User: The target is a histidine triad (HIT) protein from Thermoprotei: MEDCVFCRIVRGQLDAHFVYVGGRVVVFLDKYPVTRGHALVVPKDHYRDVFDAPGDVLSEMVFVAKVVALAQREALGARGVRLVMNSGREAGQEIFHAHMHVIPYGTERMDRRPLTRAEGEAVAEALRKALERLLGASR
The starting binder is a nanobody: QLQLVESGGGLVQAGGSMRLSCAASGTFFILAMGWHRQAPGKQRELVAKILGTSIKYDDSVKGRFTISRDNTKNTVYLQMNSLKVEDTAVYYCAAWTLGPEIKQYWGQGTQVTVSS

Backbone model:
Amino acid sequence: MEDCVFCRIVRGQLDAHFVYVGGRVVVFLDKYPVTRGHALVVPKDHYRDVFDAPGDVLSEMVFVAKVVALAQREALGARGVRLVMNSGREAGQEIFHAHMHVIPYGTERMDRRPLTRAEGEAVAEALRKALERLLGASR
Amino acid sequence: QLQLVESGGGLVQAGGSMRLSCAASGTFFILAMGWHRQAPGKQRELVAKILGTSIKYDDSVKGRFTISRDNTKNTVYLQMNSLKVEDTAVYYCAAWTLGPEIKQYWGQGTQVTVSS
Repeated sequence: MEDCVFCRIVRGQLDAHFVYVGGRVVVFLDKYPVTRGHALVVPKDHYRDVFDAPGDVLSEMVFVAKVVALAQREALGARGVRLVMNSGREAGQEIFHAHMHVIPYGTERMDRRPLTRAEGEAVAEALRKALERLLGASR
Repeated sequence: QLQLVESGGGLVQAGGSMRLSCAASGTFFILAMGWHRQAPGKQRELVAKILGTSIKYDDSVKGRFTISRDNTKNTVYLQMNSLKVEDTAVYYCAAWTLGPEIKQYWGQGTQVTVSS
């Protein structure tokens, strides 16, 4: 979608702090994080919400969310992780491109203040490095 | 249980090219795929891997080897150009998927022999 902010991020037309770029799903940081490390798992294709997204895409989003949560525990010391997918305006959805929040708890509270570029770069790099360490430690 | 099947190895002269393939079956989500190699008397070492669309190469193969992945078939490829005698090794396909933690799986290996 030409006017969708998430579609524009996926196409490289808007900046974001990417943690993971897969074949069908990407992960980037929320610009107004609840906590340090708050990430979004977003399909590359435009689907409006949980009702519109195909089952195999939803499955991949959950698997990728688990990968992000493992990285949040490893790199940021998260002691709990909340997965949230809002579907519909009445449920708090504001961007009508399906996305799953992955919110680490036990990290610094951000209370939805704007993420600075420096903060975003540091957190995204920490999470990317955590993914690499988790791959290297797997046996 | 993820199964990995390599193909494409064999004998090649130095300076030549070879393409390895590896197909994965038994799961619908594979986080990363890659190649390792083990030369005689050496430890198994990473050659190249793809994590999503992010690619990493060992320094010894940069510019000569190219890794690629076909997500529709869960297949990873290694194009090896400008081969050297020191590239002689058993090449193992690797894939990373999820259990309670991230888990790595290996193929059976395929011999690549580079003769002078």
Where do they meet?

Advisor: The site spans helical target residues from Glu60 to Leu70 and Leu131 to Gly136, a strand at Tyr20 and Val21, and nearby loops. All structures and binding effects described here are computed, not measured. Numbering is sequential along each chain, with no antibody scheme. Substituted residues are always the binder's, and the residues they contact are the target's.

User: What does valine in place of Leu98 do?

Advisor: Leu98, in CDR3, rests against Phe63, Lys66 and Val67. The design scores above the start and becomes the running best. Valine keeps Lys66 and Val67 but leaves Phe63, so the contacts do not explain the gain.

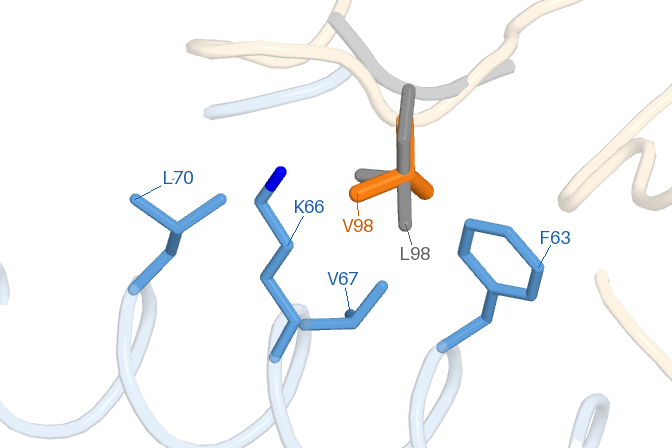
Valine (orange) in place of Leu98 (gray), with target Phe63, Lys66 and Val67 (blue). Throughout, dashed lines are the polar contacts of just the one model drawn; the description keeps to bonds found in a majority of the models.

User: And arginine in place of both Pro100 and Gln104?

Advisor: In CDR3, Pro100 grazes Lys66 and Gln104 lies against Ser138. The calculation favors the pair, and both carry forward. Arg100 remains peripheral, while Arg104 adds a hydrogen bond to the Ser138 backbone, despite the like charge of target Arg139 nearby. That bond may help, but neither substitution is isolated.

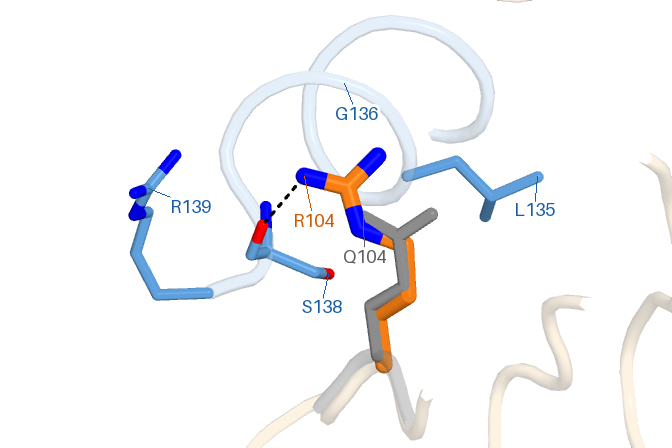
Arginine in place of Gln104, with target Ser138 and Arg139.

User: What about valine in place of Leu51, with tyrosine in place of Trp96?

Advisor: Leu51, in CDR2, touches Tyr20 and Leu135. Trp96, in CDR3, lies on Leu135 and hydrogen-bonds to its backbone. This design ranks about level with the running best, which stays. Valine loses Tyr20, and tyrosine loses the bond but touches Leu135 and Ser138. New backbone hydrogen bonds from binder Val98 and Arg104 may compensate.

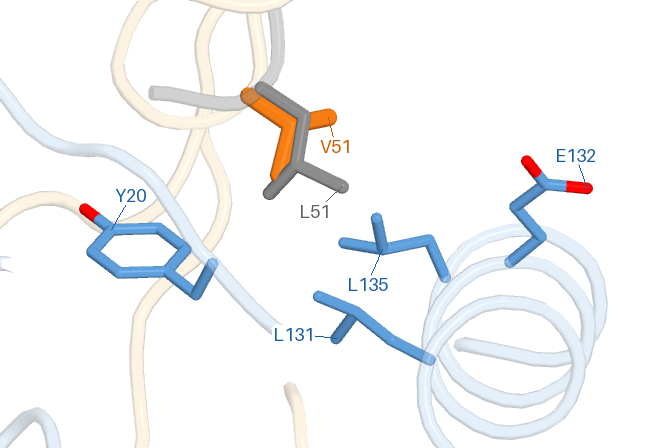
Valine in place of Leu51, with target Tyr20 and Leu135.

User: Phenylalanine in place of Trp96, with glutamine in place of Arg104?

Advisor: The old side chains bond to the backbones of Leu135 and Ser138, respectively. The design scores far below the running best. Both bonds disappear, although phenylalanine still meets Leu135. Losing them together plausibly loosens this edge of the interface.

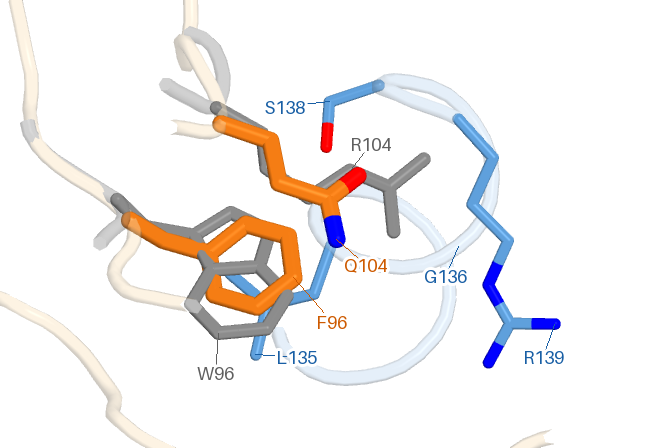
Phenylalanine in place of Trp96 and glutamine in place of Arg104, with target Leu135 and Ser138.

User: How does isoleucine in place of Leu51 fare?

Advisor: Leu51 bridges Tyr20 and Leu135. The calculation disfavors the substitution. Isoleucine loses Tyr20, and binder Lys49 comes off Leu135. Branching nearer the backbone may fit poorly, though the valine design, with its accompanying substitution, tolerates the same losses.

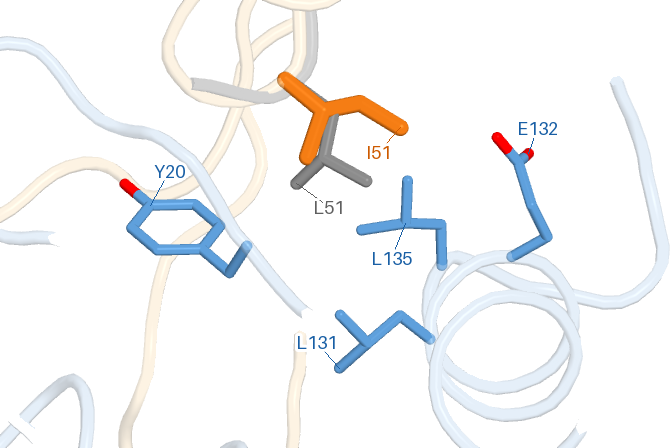
Isoleucine in place of Leu51, with target Tyr20 and Leu135.

User: And glutamine in place of Trp96?

Advisor: Trp96 offers Leu135 both a broad ring and a hydrogen bond. This design ranks far worse. Glutamine still touches Leu135 but makes no bond. Given the tyrosine design, the position may prefer a large aromatic ring with a polar group.

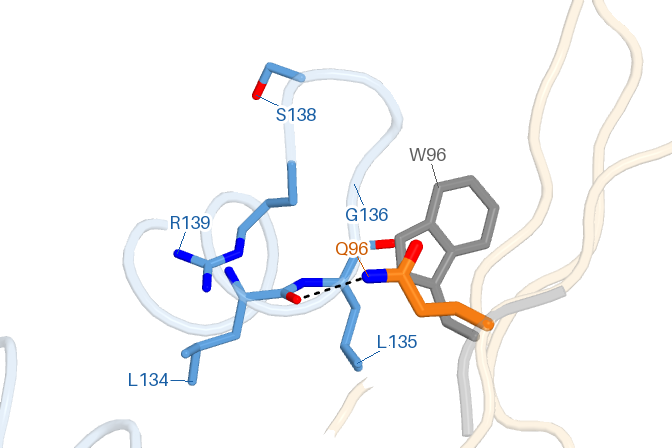
Glutamine in place of Trp96, with target Leu135 and Ser138.

User: Leucine in place of both Phe29 and Ile102?

Advisor: Phe29, in CDR1, nestles against Glu60, Phe63 and Val64, while Ile102, in CDR3, touches Leu134 and Leu135. The pair is strongly disfavored. Leu29 retains only Phe63, and Leu102 only Leu134. Thinner hydrophobic packing is the likely cost, at either position or both.

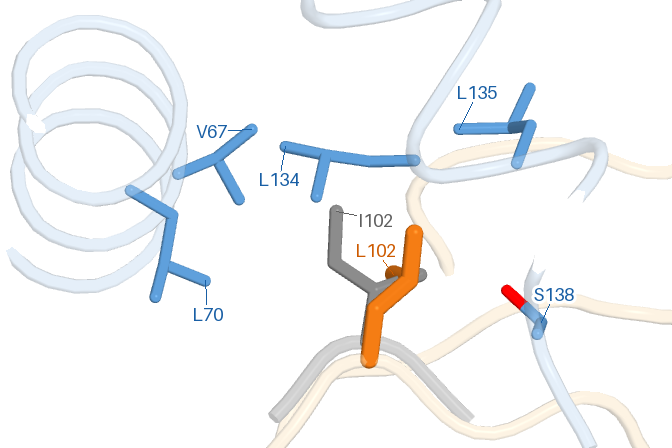
Leucine in place of Ile102, with target Leu134 and Leu135.

User: What about isoleucine in place of Thr53, with serine in place of Arg104?

Advisor: Thr53, in CDR2, touches Gly22 and bonds to the Val21 backbone through both its backbone and side chain. Arg104 bonds to Ser138. The ranking hardly moves, and neither substitution is kept. Isoleucine preserves the backbone pairing and leans on Val21, while serine bonds to Ser138 and the Arg139 backbone, perhaps an even trade.

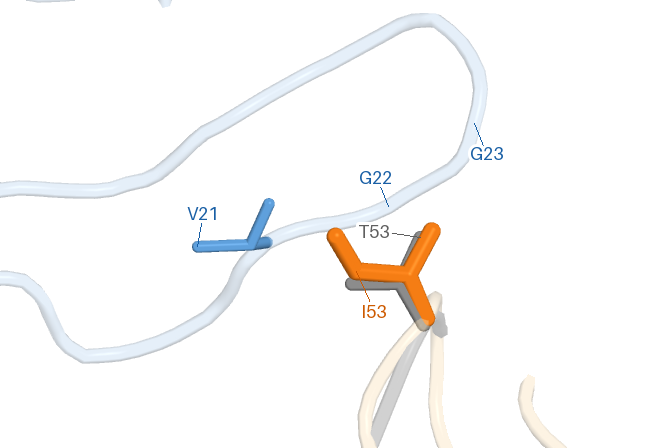
Isoleucine in place of Thr53, with target Val21 and Gly22.

User: Lysine in place of Thr53, with methionine in place of Trp96?

Advisor: Thr53 pairs with Val21, and Trp96 holds Leu135. The design falls far below the running best. Its placement is too uncertain to read contacts from. Lysine might repel target Lys44, and methionine lacks tryptophan's ring and hydrogen-bond donor, but both explanations are conjecture.

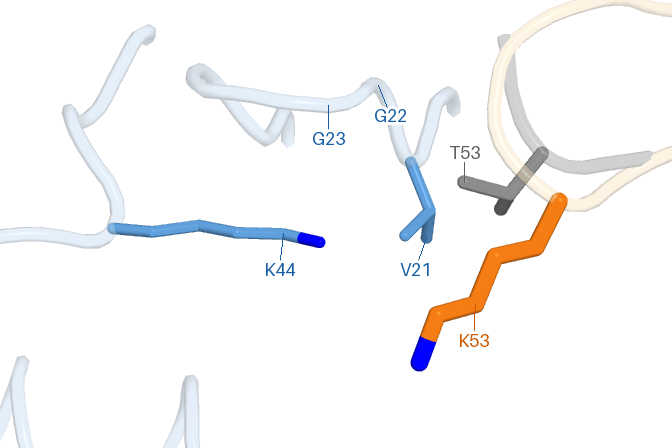
Lysine in place of Thr53, laid onto the earlier design's pose, with target Val21 and Lys44.

User: Glutamate in place of Thr53, with isoleucine in place of Arg100?

Advisor: Thr53 meets Val21 and Gly22, whereas Arg100 only brushes Lys66. The result is roughly a tie, so the running best stands. Glutamate keeps the backbone pairing and gains a salt bridge to Lys44, and isoleucine skims Lys66 and Leu70. Losing threonine's side-chain bond, or the arginine, may offset the bridge.

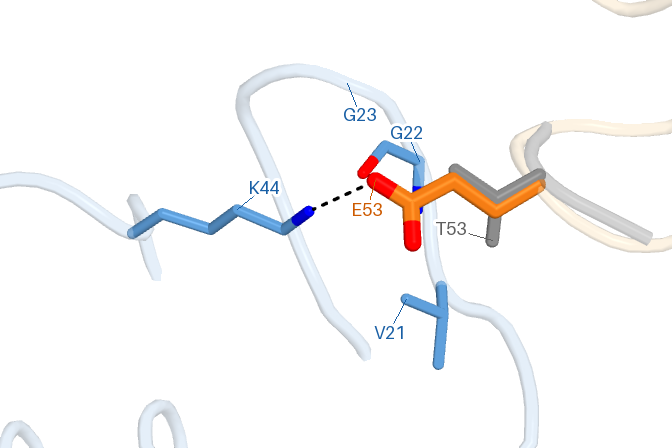
Glutamate in place of Thr53, with target Val21, Gly22 and Lys44.

User: How about glutamate in place of Gly52, with glutamine in place of Lys103?

Advisor: Gly52, in CDR2, lightly touches Tyr20, Val21 and Gly22, and Lys103, in CDR3, grazes Ser138. The calculation strongly disfavors this design. Gln103 stays marginal, but Glu52 presses on Val21 and Gly22, and binder Thr53 loses both bonds to Val21. A side chain at 52 may disrupt the strand pairing.

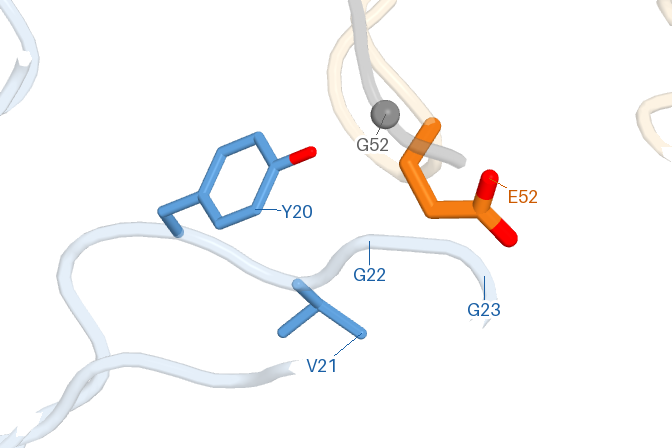
Glutamate in place of Gly52, with target Tyr20, Val21 and Gly22.

User: Leucine in place of Phe29, with proline in place of Ile102?

Advisor: Phe29 covers Glu60, Phe63 and Val64, and Ile102 covers Leu134 and Leu135. The design ranks far worse, and no reliable binding geometry emerges. Leucine may underfill its site and proline may distort CDR3, but their effects cannot be separated.

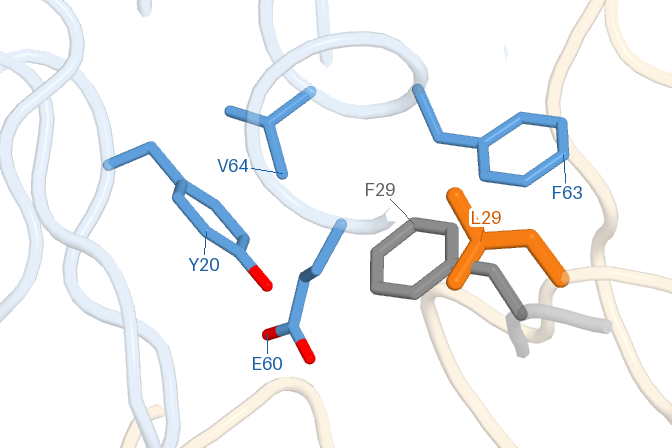
Leucine in place of Phe29, laid onto the earlier design's pose, with target Glu60, Phe63 and Val64.

User: Glutamate in place of Thr53, with glutamine in place of Gly99?

Advisor: Thr53 pairs with Val21, and the backbone of Gly99, in CDR3, bonds to Lys66. This design ranks better and becomes the running best. Both backbone bonds persist, Glu53 forms a salt bridge with Lys44, and binder Val98 reaches Phe63. The bridge also appears in the tied Glu53 design, so the gain may depend on glutamine steadying the loop or on retaining Arg100.

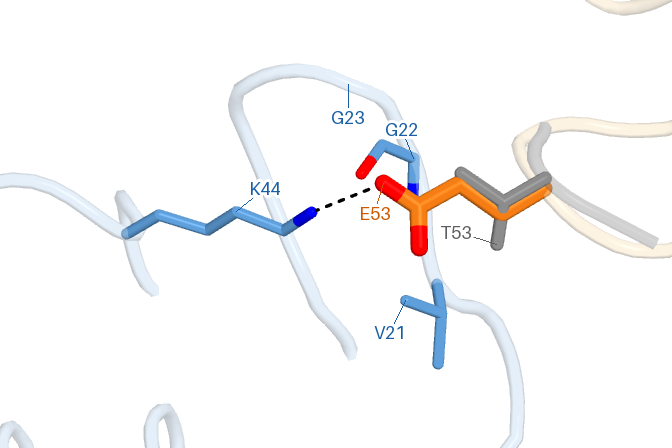
Glutamate in place of Thr53, with target Val21, Gly22 and Lys44.

User: Asparagine in place of Lys49, with tyrosine in place of Leu51?

Advisor: Lys49, in CDR2, forms a salt bridge with Glu132 and touches Leu135, while Leu51 spans Tyr20 and Leu135. The pair scores below the running best. Tyrosine keeps leucine's partners, but asparagine finds no lasting contact, making the lost salt bridge a plausible cause.

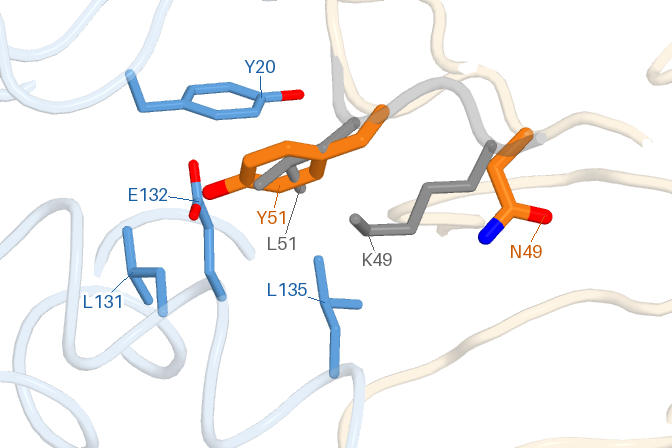
Asparagine in place of Lys49 and tyrosine in place of Leu51, with target Tyr20, Glu132 and Leu135.

User: Aspartate in place of Glu101, with glutamate in place of Lys103?

Advisor: These CDR3 residues just brush Leu70 and Ser138, respectively. The ranking is essentially unchanged, and the running best stays. Both replacements remain on the fringe, which probably explains why even a charge reversal is tolerated.

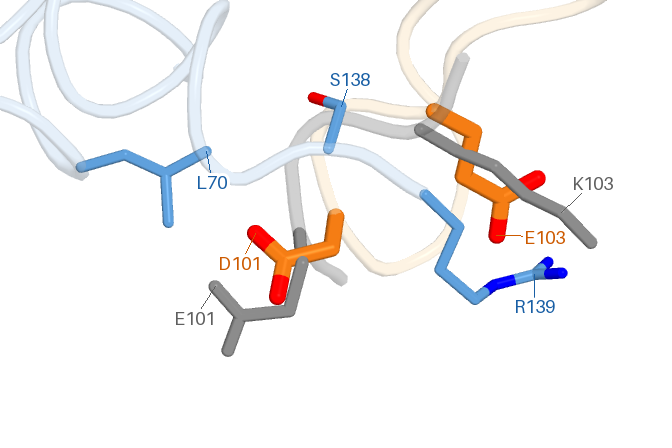
Aspartate in place of Glu101 and glutamate in place of Lys103, with target Leu70 and Ser138.

User: What does isoleucine in place of Leu51 do on this running best?

Advisor: Leu51 still touches Tyr20 and Leu135. The design ranks worse. Here isoleucine keeps both and adds Leu131, so losing Tyr20 cannot explain both isoleucine results. Binder Lys49 again leaves Leu135, hinting at a shape mismatch, though the contacts do not settle it.

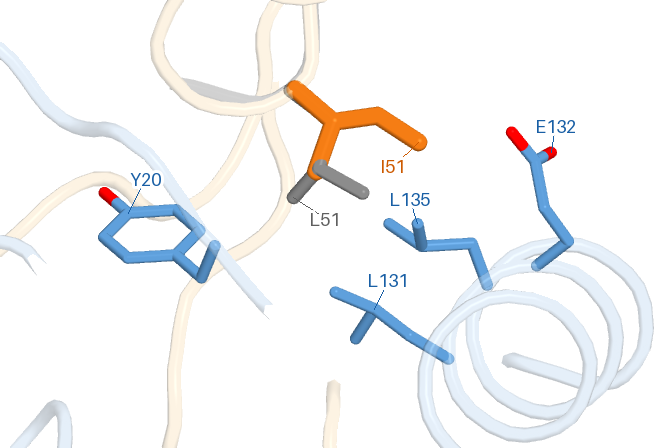
Isoleucine in place of Leu51, with target Tyr20, Leu131 and Leu135.

User: Which design is best overall?

Advisor: The one carrying Glu53, Val98, Gln99, Arg100 and Arg104 scores far above the start, with a confidently predicted interface: QLQLVESGGGLVQAGGSMRLSCAASGTFFILAMGWHRQAPGKQRELVAKILGESIKYDDSVKGRFTISRDNTKNTVYLQMNSLKVEDTAVYYCAAWTVQREIKRYWGQGTQVTVSS

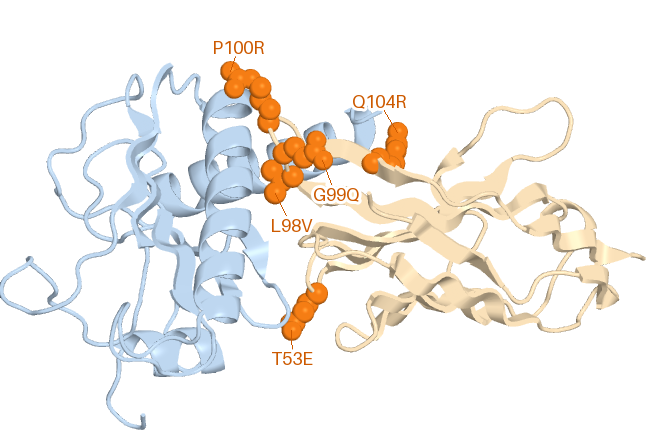
The final complex, with the target pale blue, the binder pale orange and side chains that differ from the start as orange spheres.

User: What does this target want from a binder?

Advisor: The predictions favor hydrophobic cover of two patches. Binder Phe29, Leu31 and a compact Val98 meet the helix bearing target Phe63 and Val67, while binder Leu51, Trp96 and Ile102 surround target Leu135. Position 96 appears to suit a large aromatic side chain that can donate a hydrogen bond.

Around these patches, the favored design pairs a positive Lys49 with target Glu132 and a negative Glu53 with target Lys44. Its backbone at 53 and 99 bonds to target Val21 and Lys66, and its Arg104 bonds to target Ser138, although serine may also serve there. Binder positions 100, 101 and 103 seem more forgiving.

The predictions argue against isoleucine at 51 and glutamine at 96. From paired substitutions only, they also discourage shrinking Phe29, reshaping Ile102, removing Lys49, adding bulk at Gly52, and placing lysine at 53 or phenylalanine or methionine at 96.